Engineer: The target is a lipoyl-binding domain-containing protein from Acidobacteriota: MKLTAEQNNEQHEIELTQNGSNLTAEIDGKKYEIEASELEPNVYLLKHENKIFQIFVAPNNKPSEPFTVTVGNHNFEIKIFNPKRLRGTGAESGQSEGASEIKTAMPGKVVRVLAEVGAEIKQGDGVIIVEAMKMQNEMKSPKDGVIKEIRFAEGATVNAGDILVVIE

The starting design is an 85-residue minibinder: GRKEELIRSYLAQIWVLGKLKGKSDKEIEEMMEEFLEYVIKNNMSEKEVENIFENFVMFFMKNMGIEISKEEARKIIELLRELLQ

Computed backbone of the complex, before any changes:
Amino acid sequence: MKLTAEQNNEQHEIELTQNGSNLTAEIDGKKYEIEASELEPNVYLLKHENKIFQIFVAPNNKPSEPFTVTVGNHNFEIKIFNPKRLRGTGAESGQSEGASEIKTAMPGKVVRVLAEVGAEIKQGDGVIIVEAMKMQNEMKSPKDGVIKEIRFAEGATVNAGDILVVIE
Amino acid sequence: GRKEELIRSYLAQIWVLGKLKGKSDKEIEEMMEEFLEYVIKNNMSEKEVENIFENFVMFFMKNMGIEISKEEARKIIELLRELLQ
């Protein structure tokens, strides 16, 4: 499983392979073998190189917020990205954060725009309806944010890969 | 060639999927024409045709209320290809 994590404004690529309680993690090309178990909700025990770490992971209140991870007396803020969502933005050139895009994967037509530039929206809110192949799909916001830009008007023809809406 | 055979298979799959959605024959013909016109207009490579058809299957399933991955779309396409042989 591949993930992207951000800590201290640096992105790290993580590949995980899990077999029961044993994890193999490759982080930025470096391989780690870890035994992990959950002691109770949000409390984990990790064993690495014969050292044991007790880790508390505070639940985030919103998907867009970092996790607070506590190891001993140290706190870390770690943001985890879904690789599918990152590919969906298509604009990744490094440290760009907080912005998301609604793209169409299909050529089609904008049927209706459900929100306005400057509107506050929640993850999962419908923003724009696209028709392709005689079907209409409501395109939803991937995160909480504000609509910065709507690039196509109702009735406009769109092509695969076009960015329809920018959300910050 | 190989690209034309692939497109023919995809058109047959559009027909099957359209029937599953209860689309009329006319609507299905329009769906097939829309797909073919887009492929021709953009002079799509075989790989691009495969990619856009995967996107179509994902779009179709989403319209039915089912979110699927690109990998799952590929499996559906392979199954349909086997059934239509």
């Amino acid at each position: 499983m591949k993930l992207t994590a951000e800590q201290n404004n640096e992105q790290h690529e993580i590949e995980l392979t899990q077999n029961g309680s044993n994890l193999t993690a490759e982080i930025d090309g470096k391989k780690y073998e870890i035994e992990a178990s959950e002691l109770e909700p949000n409390v984990y025990l990790l064993k690495h190189e014969n050292k044991i770490f007790q880790i508390f992971v505070a639940p985030n209140n919103k998907p867009s917020e970092p996790f607070t991870v506590t190891v001993g007396n140290h706190n870390f803020e770690i943001k985890i990205f879904n690789p599918k969502r990152l590919r969906g933005t298509g604009a990744e050139s490094g440290q760009s954060e907080g912005a998301s895009e609604i793209k169409t994967a299909m050529p089609g037509k904008v049927v209706r725009v459900l929100a306005e530039v400057g509107a506050e929206i929640k993850q999962g809110d419908g923003v724009i309806i696209v028709e392709a192949m005689k079907m209409q799909n409501e395109m939803k916001s991937p995160k909480d944010g504000v609509i910065k830009e709507i690039r196509f008007a109702e009735g406009a023809t769109v092509n695969a890969g076009d960015i329809l809406v920018v959300i910050e | 060639g190989r690209k034309e055979e692939l497109i023919r298979s995809y058109l047959a799959q559009i027909w099957v999927l359209g029937k599953l959605k209860g689309k009329s024959d006319k609507e299905i013909e329009e769906m097939m024409e829309e797909f073919l016109e887009y492929v021709i207009k953009n002079n799509m490579s075989e790989k691009e045709v495969e990619n856009i058809f995967e996107n179509f299957v994902m779009f179709f399933m989403k319209n039915m209320g089912i979110e699927i991955s690109k990998e799952e779309a590929r499996k559906i396409i392979e199954l349909l290809r086997e059934l239509l042989q």

Where do they meet?

Analyst: The binder's helices cover two target stretches, A105 to P107 and A132 to N137, which include the methionines M106, M133 and M135. All structures and binding effects here are computed estimates, untested by experiment.

Engineer: Each trial alters the best design so far. What about F59M, in the binder's third helix?

Analyst: F59 lies against target M106, A132, M135 and N137, and its backbone hydrogen-bonds to N137. With methionine, predicted binding is much weaker. The new side chain also reaches target M133, but the binder shifts, and both position 59 and binder N63 lose their hydrogen bonds to N137. A flexible chain probably braces this spot less well than a ring.

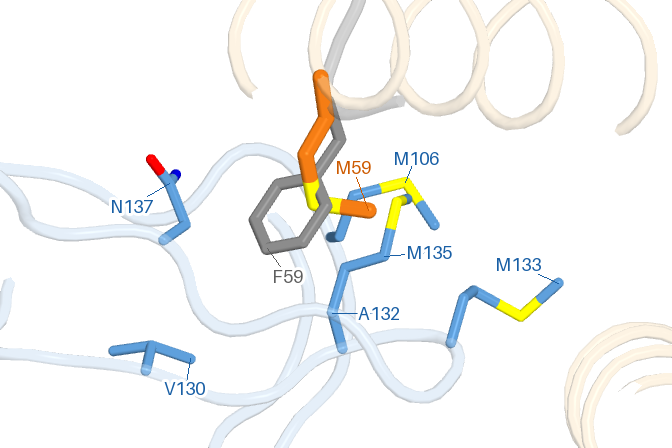
F59M near target M106, A132, M133, M135 and N137, with the old side chain gray, the new one orange and target residues blue. Here and below, any dashes link polar atoms that lie close in one sampled model; some don't hold up in repeat predictions, and the text doesn't count them.

Engineer: How about I14M with E34W?

Analyst: In the first and second helices, I14 and E34 both touch target M133, and E34 hydrogen-bonds to its backbone. The pair comes out far behind in the prediction, with no reliable placement on the target. Tryptophan may crowd M133 and forfeit that bond, but either swap could be responsible.

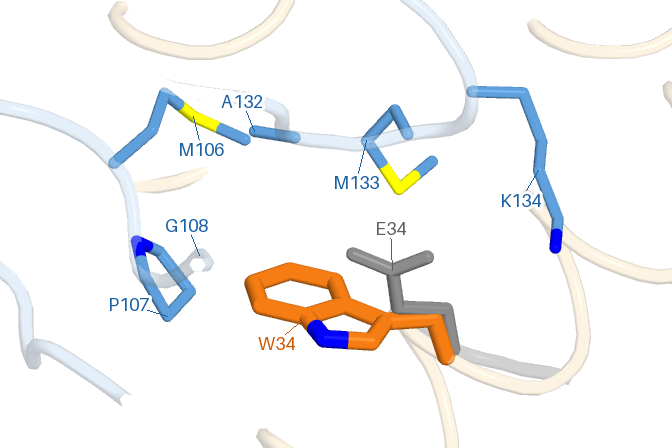
E34W, overlaid on the earlier pose, near target P107, M133 and K134.

Engineer: And S69I?

Analyst: S69 sits in a binder loop without lasting target contact. Predicted affinity is lower. Isoleucine makes no lasting contact either, and although the binder moves, the contacts don't explain the loss.

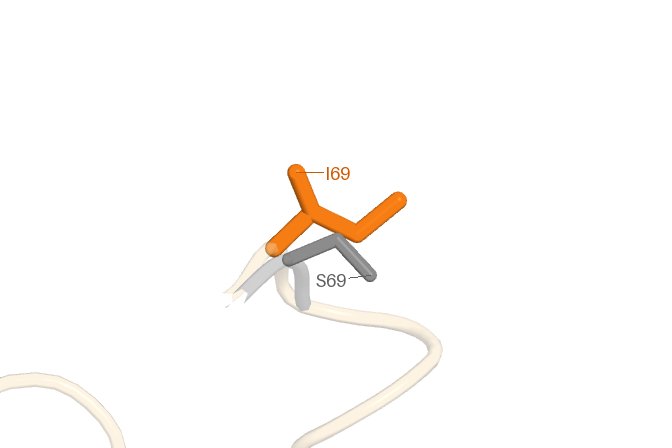
S69I, with the old binder overlaid on the new pose and no target residue close enough to draw.

Engineer: What do Y38F and K62L do together?

Analyst: Y38, in the second helix, rests on target P107, and K62, in the third, on target N137. The combination is predicted to be harmful. Both contacts persist and L62 adds target M139, while binder N55 leaves target M106. Losing either polar group might matter.

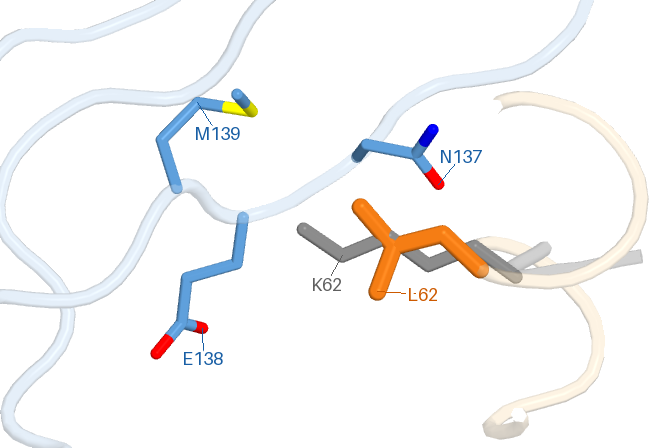
K62L beside target N137, E138 and M139.

Engineer: What about F59V?

Analyst: This replaces the ring lying on target M106, A132, M135 and N137. Predicted affinity is much lower. Valine loses A132 and the backbone bond to N137, and the binder shifts. Binder K62 gains hydrogen bonds to target N137 and E138, but valine seems too short to fill the space.

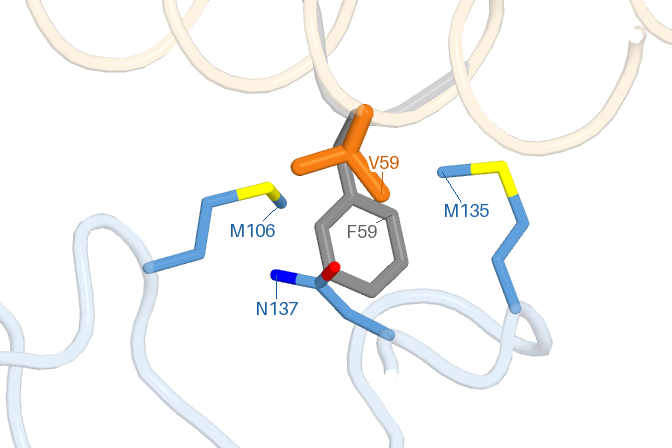
F59V near target M106, M135 and N137, with the old binder overlaid on the new pose.

Engineer: And E27H with N55K?

Analyst: E27, in the second helix, only grazes target K134. N55, in the third, touches target A105 and M106 and hydrogen-bonds to the A105 backbone. Predicted binding is far weaker, and no dependable pose emerges. Lysine may be too long to keep that bond, though histidine could also contribute.

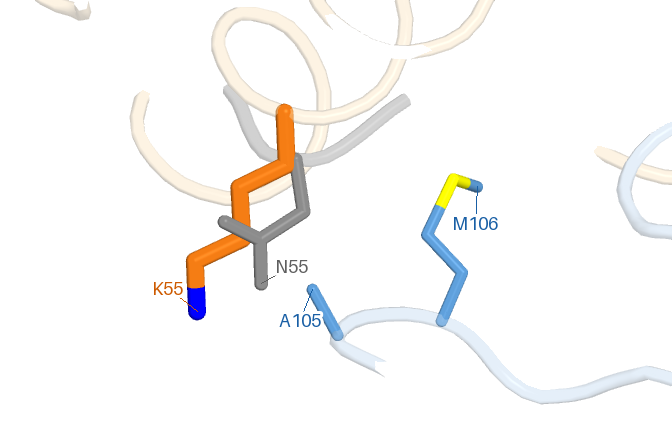
N55K beside target A105 and M106.

Engineer: How does F59L fare?

Analyst: Again the ring on target M106, A132, M135 and N137 goes. Leucine comes out behind in the prediction. It touches the same residues, but the pose moves, and position 59 and binder N63 lose their hydrogen bonds to N137, while binder K62 gains one. Hydrophobicity alone apparently cannot replace the ring's size and shape.

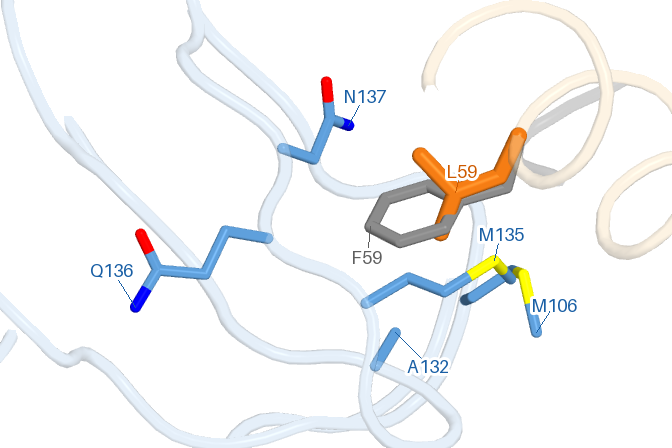
F59L near target M106, A132, M135 and N137, with the old binder overlaid on the new pose.

Engineer: What about F56L with I76M?

Analyst: F56, in the third helix, nestles among target M106, M133 and M135. I76, in the fourth, has no persistent target contact. Together the swaps are predicted to be very harmful, leaving the binder's placement uncertain. Leucine may underfill the methionine cluster, or M76 may disturb the binder's own packing.

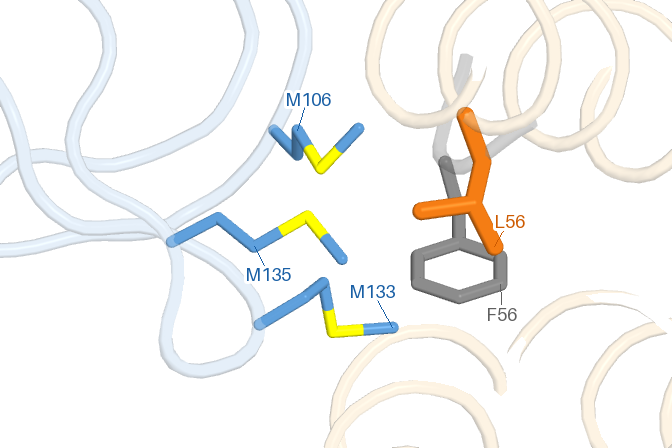
F56L among target M106, M133 and M135.

Engineer: And I52Y?

Analyst: I52, in the third helix, touches target P107. Tyrosine comes out ahead in the prediction, giving a new best design so far. It covers target M106 as well as P107, and the adjusted pose brings binder K21 onto target M135. Its broad ring likely suits the nonpolar methionine and proline surfaces.

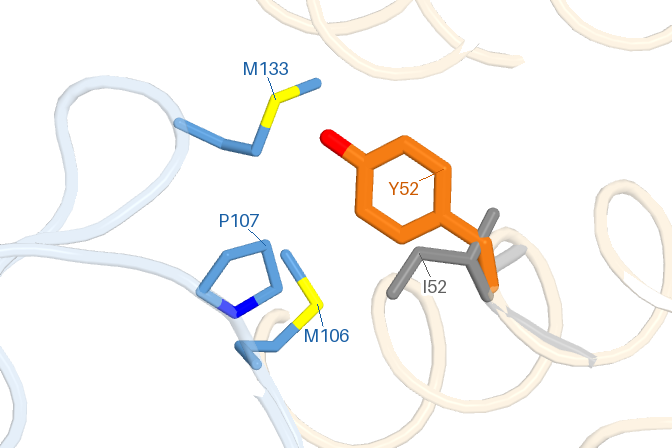
I52Y near target M106, P107 and M133, with the old binder overlaid on the new pose.

Engineer: With Y52 in place, what do F59M and L79T do?

Analyst: F59 still sits on target M106, A132, M135 and N137, while L79, in the fourth helix, makes no regular target contact. Predicted affinity is far lower. M59 adds target M133, but it and binder N63 lose their backbone bonds to N137. This resembles F59M alone, so threonine need not be the cause.

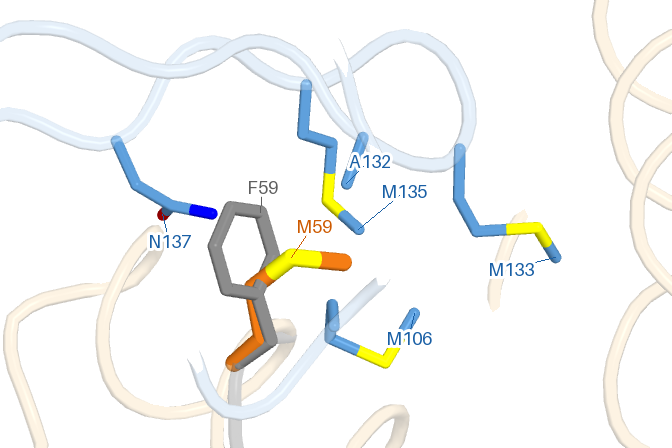
F59M near target M106, M133, M135 and N137, with the old binder overlaid on the new pose.

Engineer: And F59M with K23R?

Analyst: Binder loop residue K23 hydrogen-bonds to the backbone of target K134, and F59 has those same contacts. This variant falls well behind in the prediction. Arginine keeps the bond, but M59 lets go of target N137, and binder N63 loses its bond to target Q136. The missing ring is again the likelier cause.

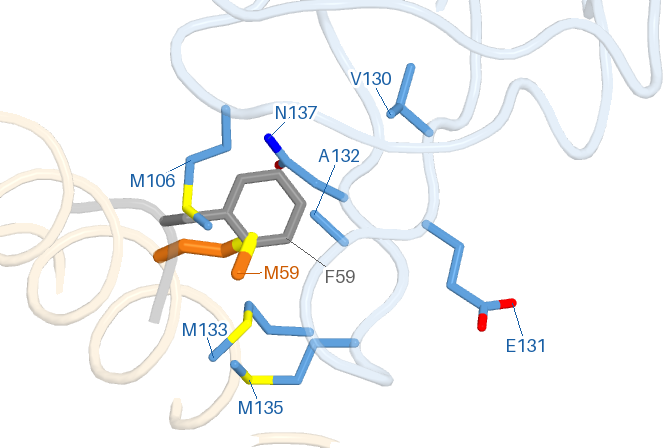
F59M near target M106, A132, M133, M135 and N137.

Engineer: What about K21R with M64L?

Analyst: K21, in the first helix, leans on target M135, and M64, in the third, has no stable target contact. The pair is predicted to be harmless, with little change either way, and is not kept. Neither new residue holds a target contact, suggesting that K21's contributes little.

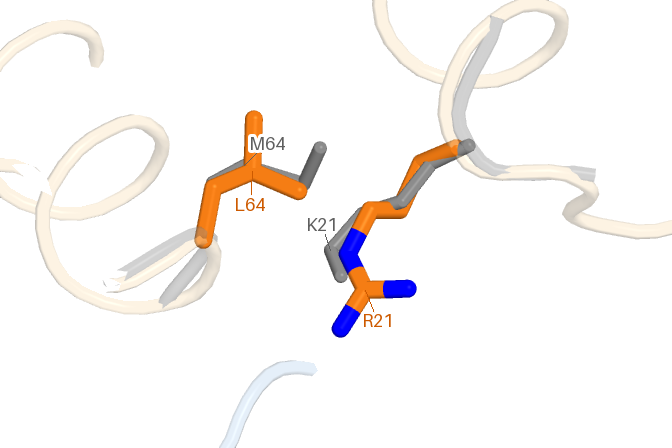
K21R and M64L, with the old binder overlaid on the new pose and no target residue close enough to draw.

Engineer: How about F59W with E72D?

Analyst: F59 covers target M106, A132, M135 and N137, while E72, in the fourth helix, has no sustained target contact. Predicted binding is stronger, and both swaps join the best design so far. W59 keeps the old contacts, extends to target V130 and M139, and hydrogen-bonds to the backbones of A132 and M135, though binder N55 leaves M106. D72 stays off the interface, so tryptophan's larger ring and its NH probably explain the gain, although neither swap is assessed alone.

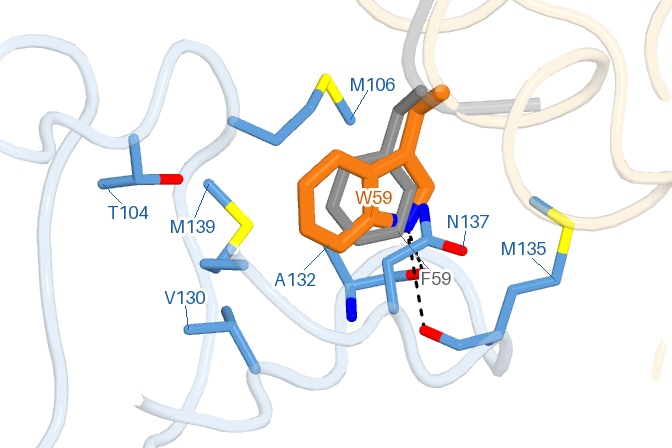
F59W among target M106, V130, A132, M135, N137 and M139.

Engineer: And N63R?

Analyst: N63, in the third helix, touches target M135 and hydrogen-bonds to N137 and the Q136 backbone. Arginine is predicted to be harmful. It retains only the M135 contact and the bond from its own backbone to N137. The short amide apparently fits this strand edge better.

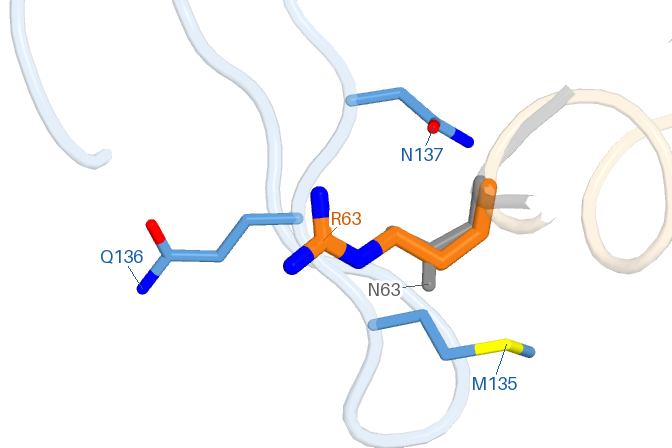
N63R beside target M135, Q136 and N137.

Engineer: What do I14A and Y38F do?

Analyst: I14 rests on target M133, and Y38 on target P107. Predicted affinity is much lower. F38 keeps P107, but A14 no longer reaches M133. The binder shifts, its E30 loses a salt bridge to target K134, and its M31 also leaves K134. A gap beside M133 is plausible, though Y38F may share the blame.

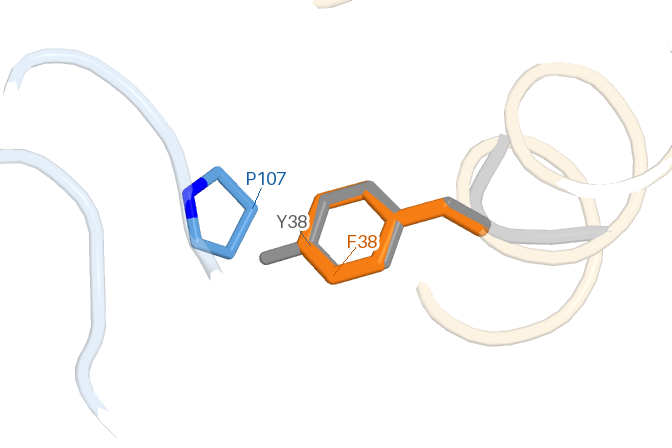
Y38F beside target P107, with the old binder overlaid on the new pose.

Engineer: And I14R with N55V?

Analyst: I14 touches target M133, while N55 touches target A105 and hydrogen-bonds to its backbone. The pair lands far behind in the prediction, without a trustworthy pose. Arginine would put charge beside a nonpolar methionine, and valine's side chain cannot hydrogen-bond, so either could hurt.

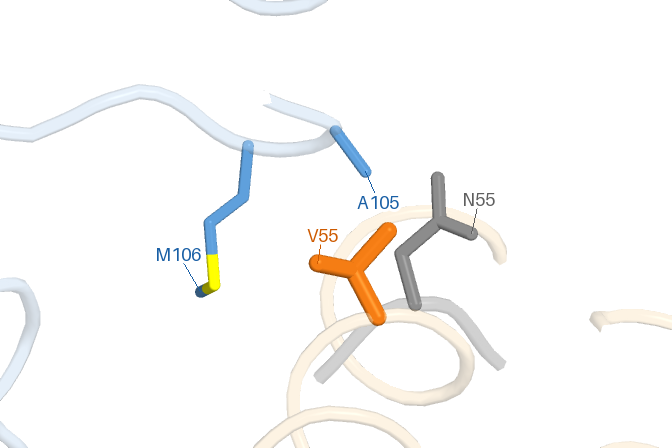
N55V beside target A105 and M106.

Engineer: Which design is best overall?

Analyst: The one carrying I52Y, F59W and E72D: GRKEELIRSYLAQIWVLGKLKGKSDKEIEEMMEEFLEYVIKNNMSEKEVENYFENFVMWFMKNMGIEISKEDARKIIELLRELLQ

Its predicted binding is far stronger than the starting design's, and its interface is modelled with confidence.

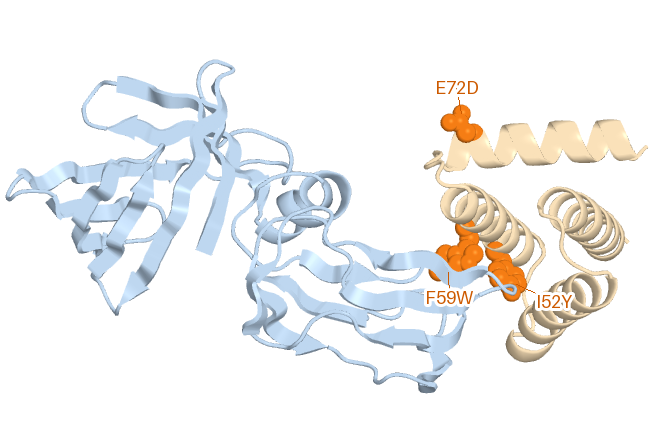
The final complex, with the target pale blue, the binder pale orange and side chains that differ from the start as orange spheres.

Engineer: What does this target want from a binder?

Analyst: The predictions favor aromatic rings against its methionine-rich patch: on the binder, tyrosine at 52 over target M106 and P107, and a large ring at 59, with tryptophan reaching target V130 and M139. They also favor asparagine at binder 63, bonding to target Q136 and N137.

Evidence from paired swaps is less certain, but supports keeping binder F56 among the methionines, I14 and E34 against target M133, N55 at the target A105 backbone, and Y38 on target P107. The predictions argue against smaller, nonaromatic side chains at 59 and arginine at 63, and suggest that new nonpolar contacts may not repay lost hydrogen bonds.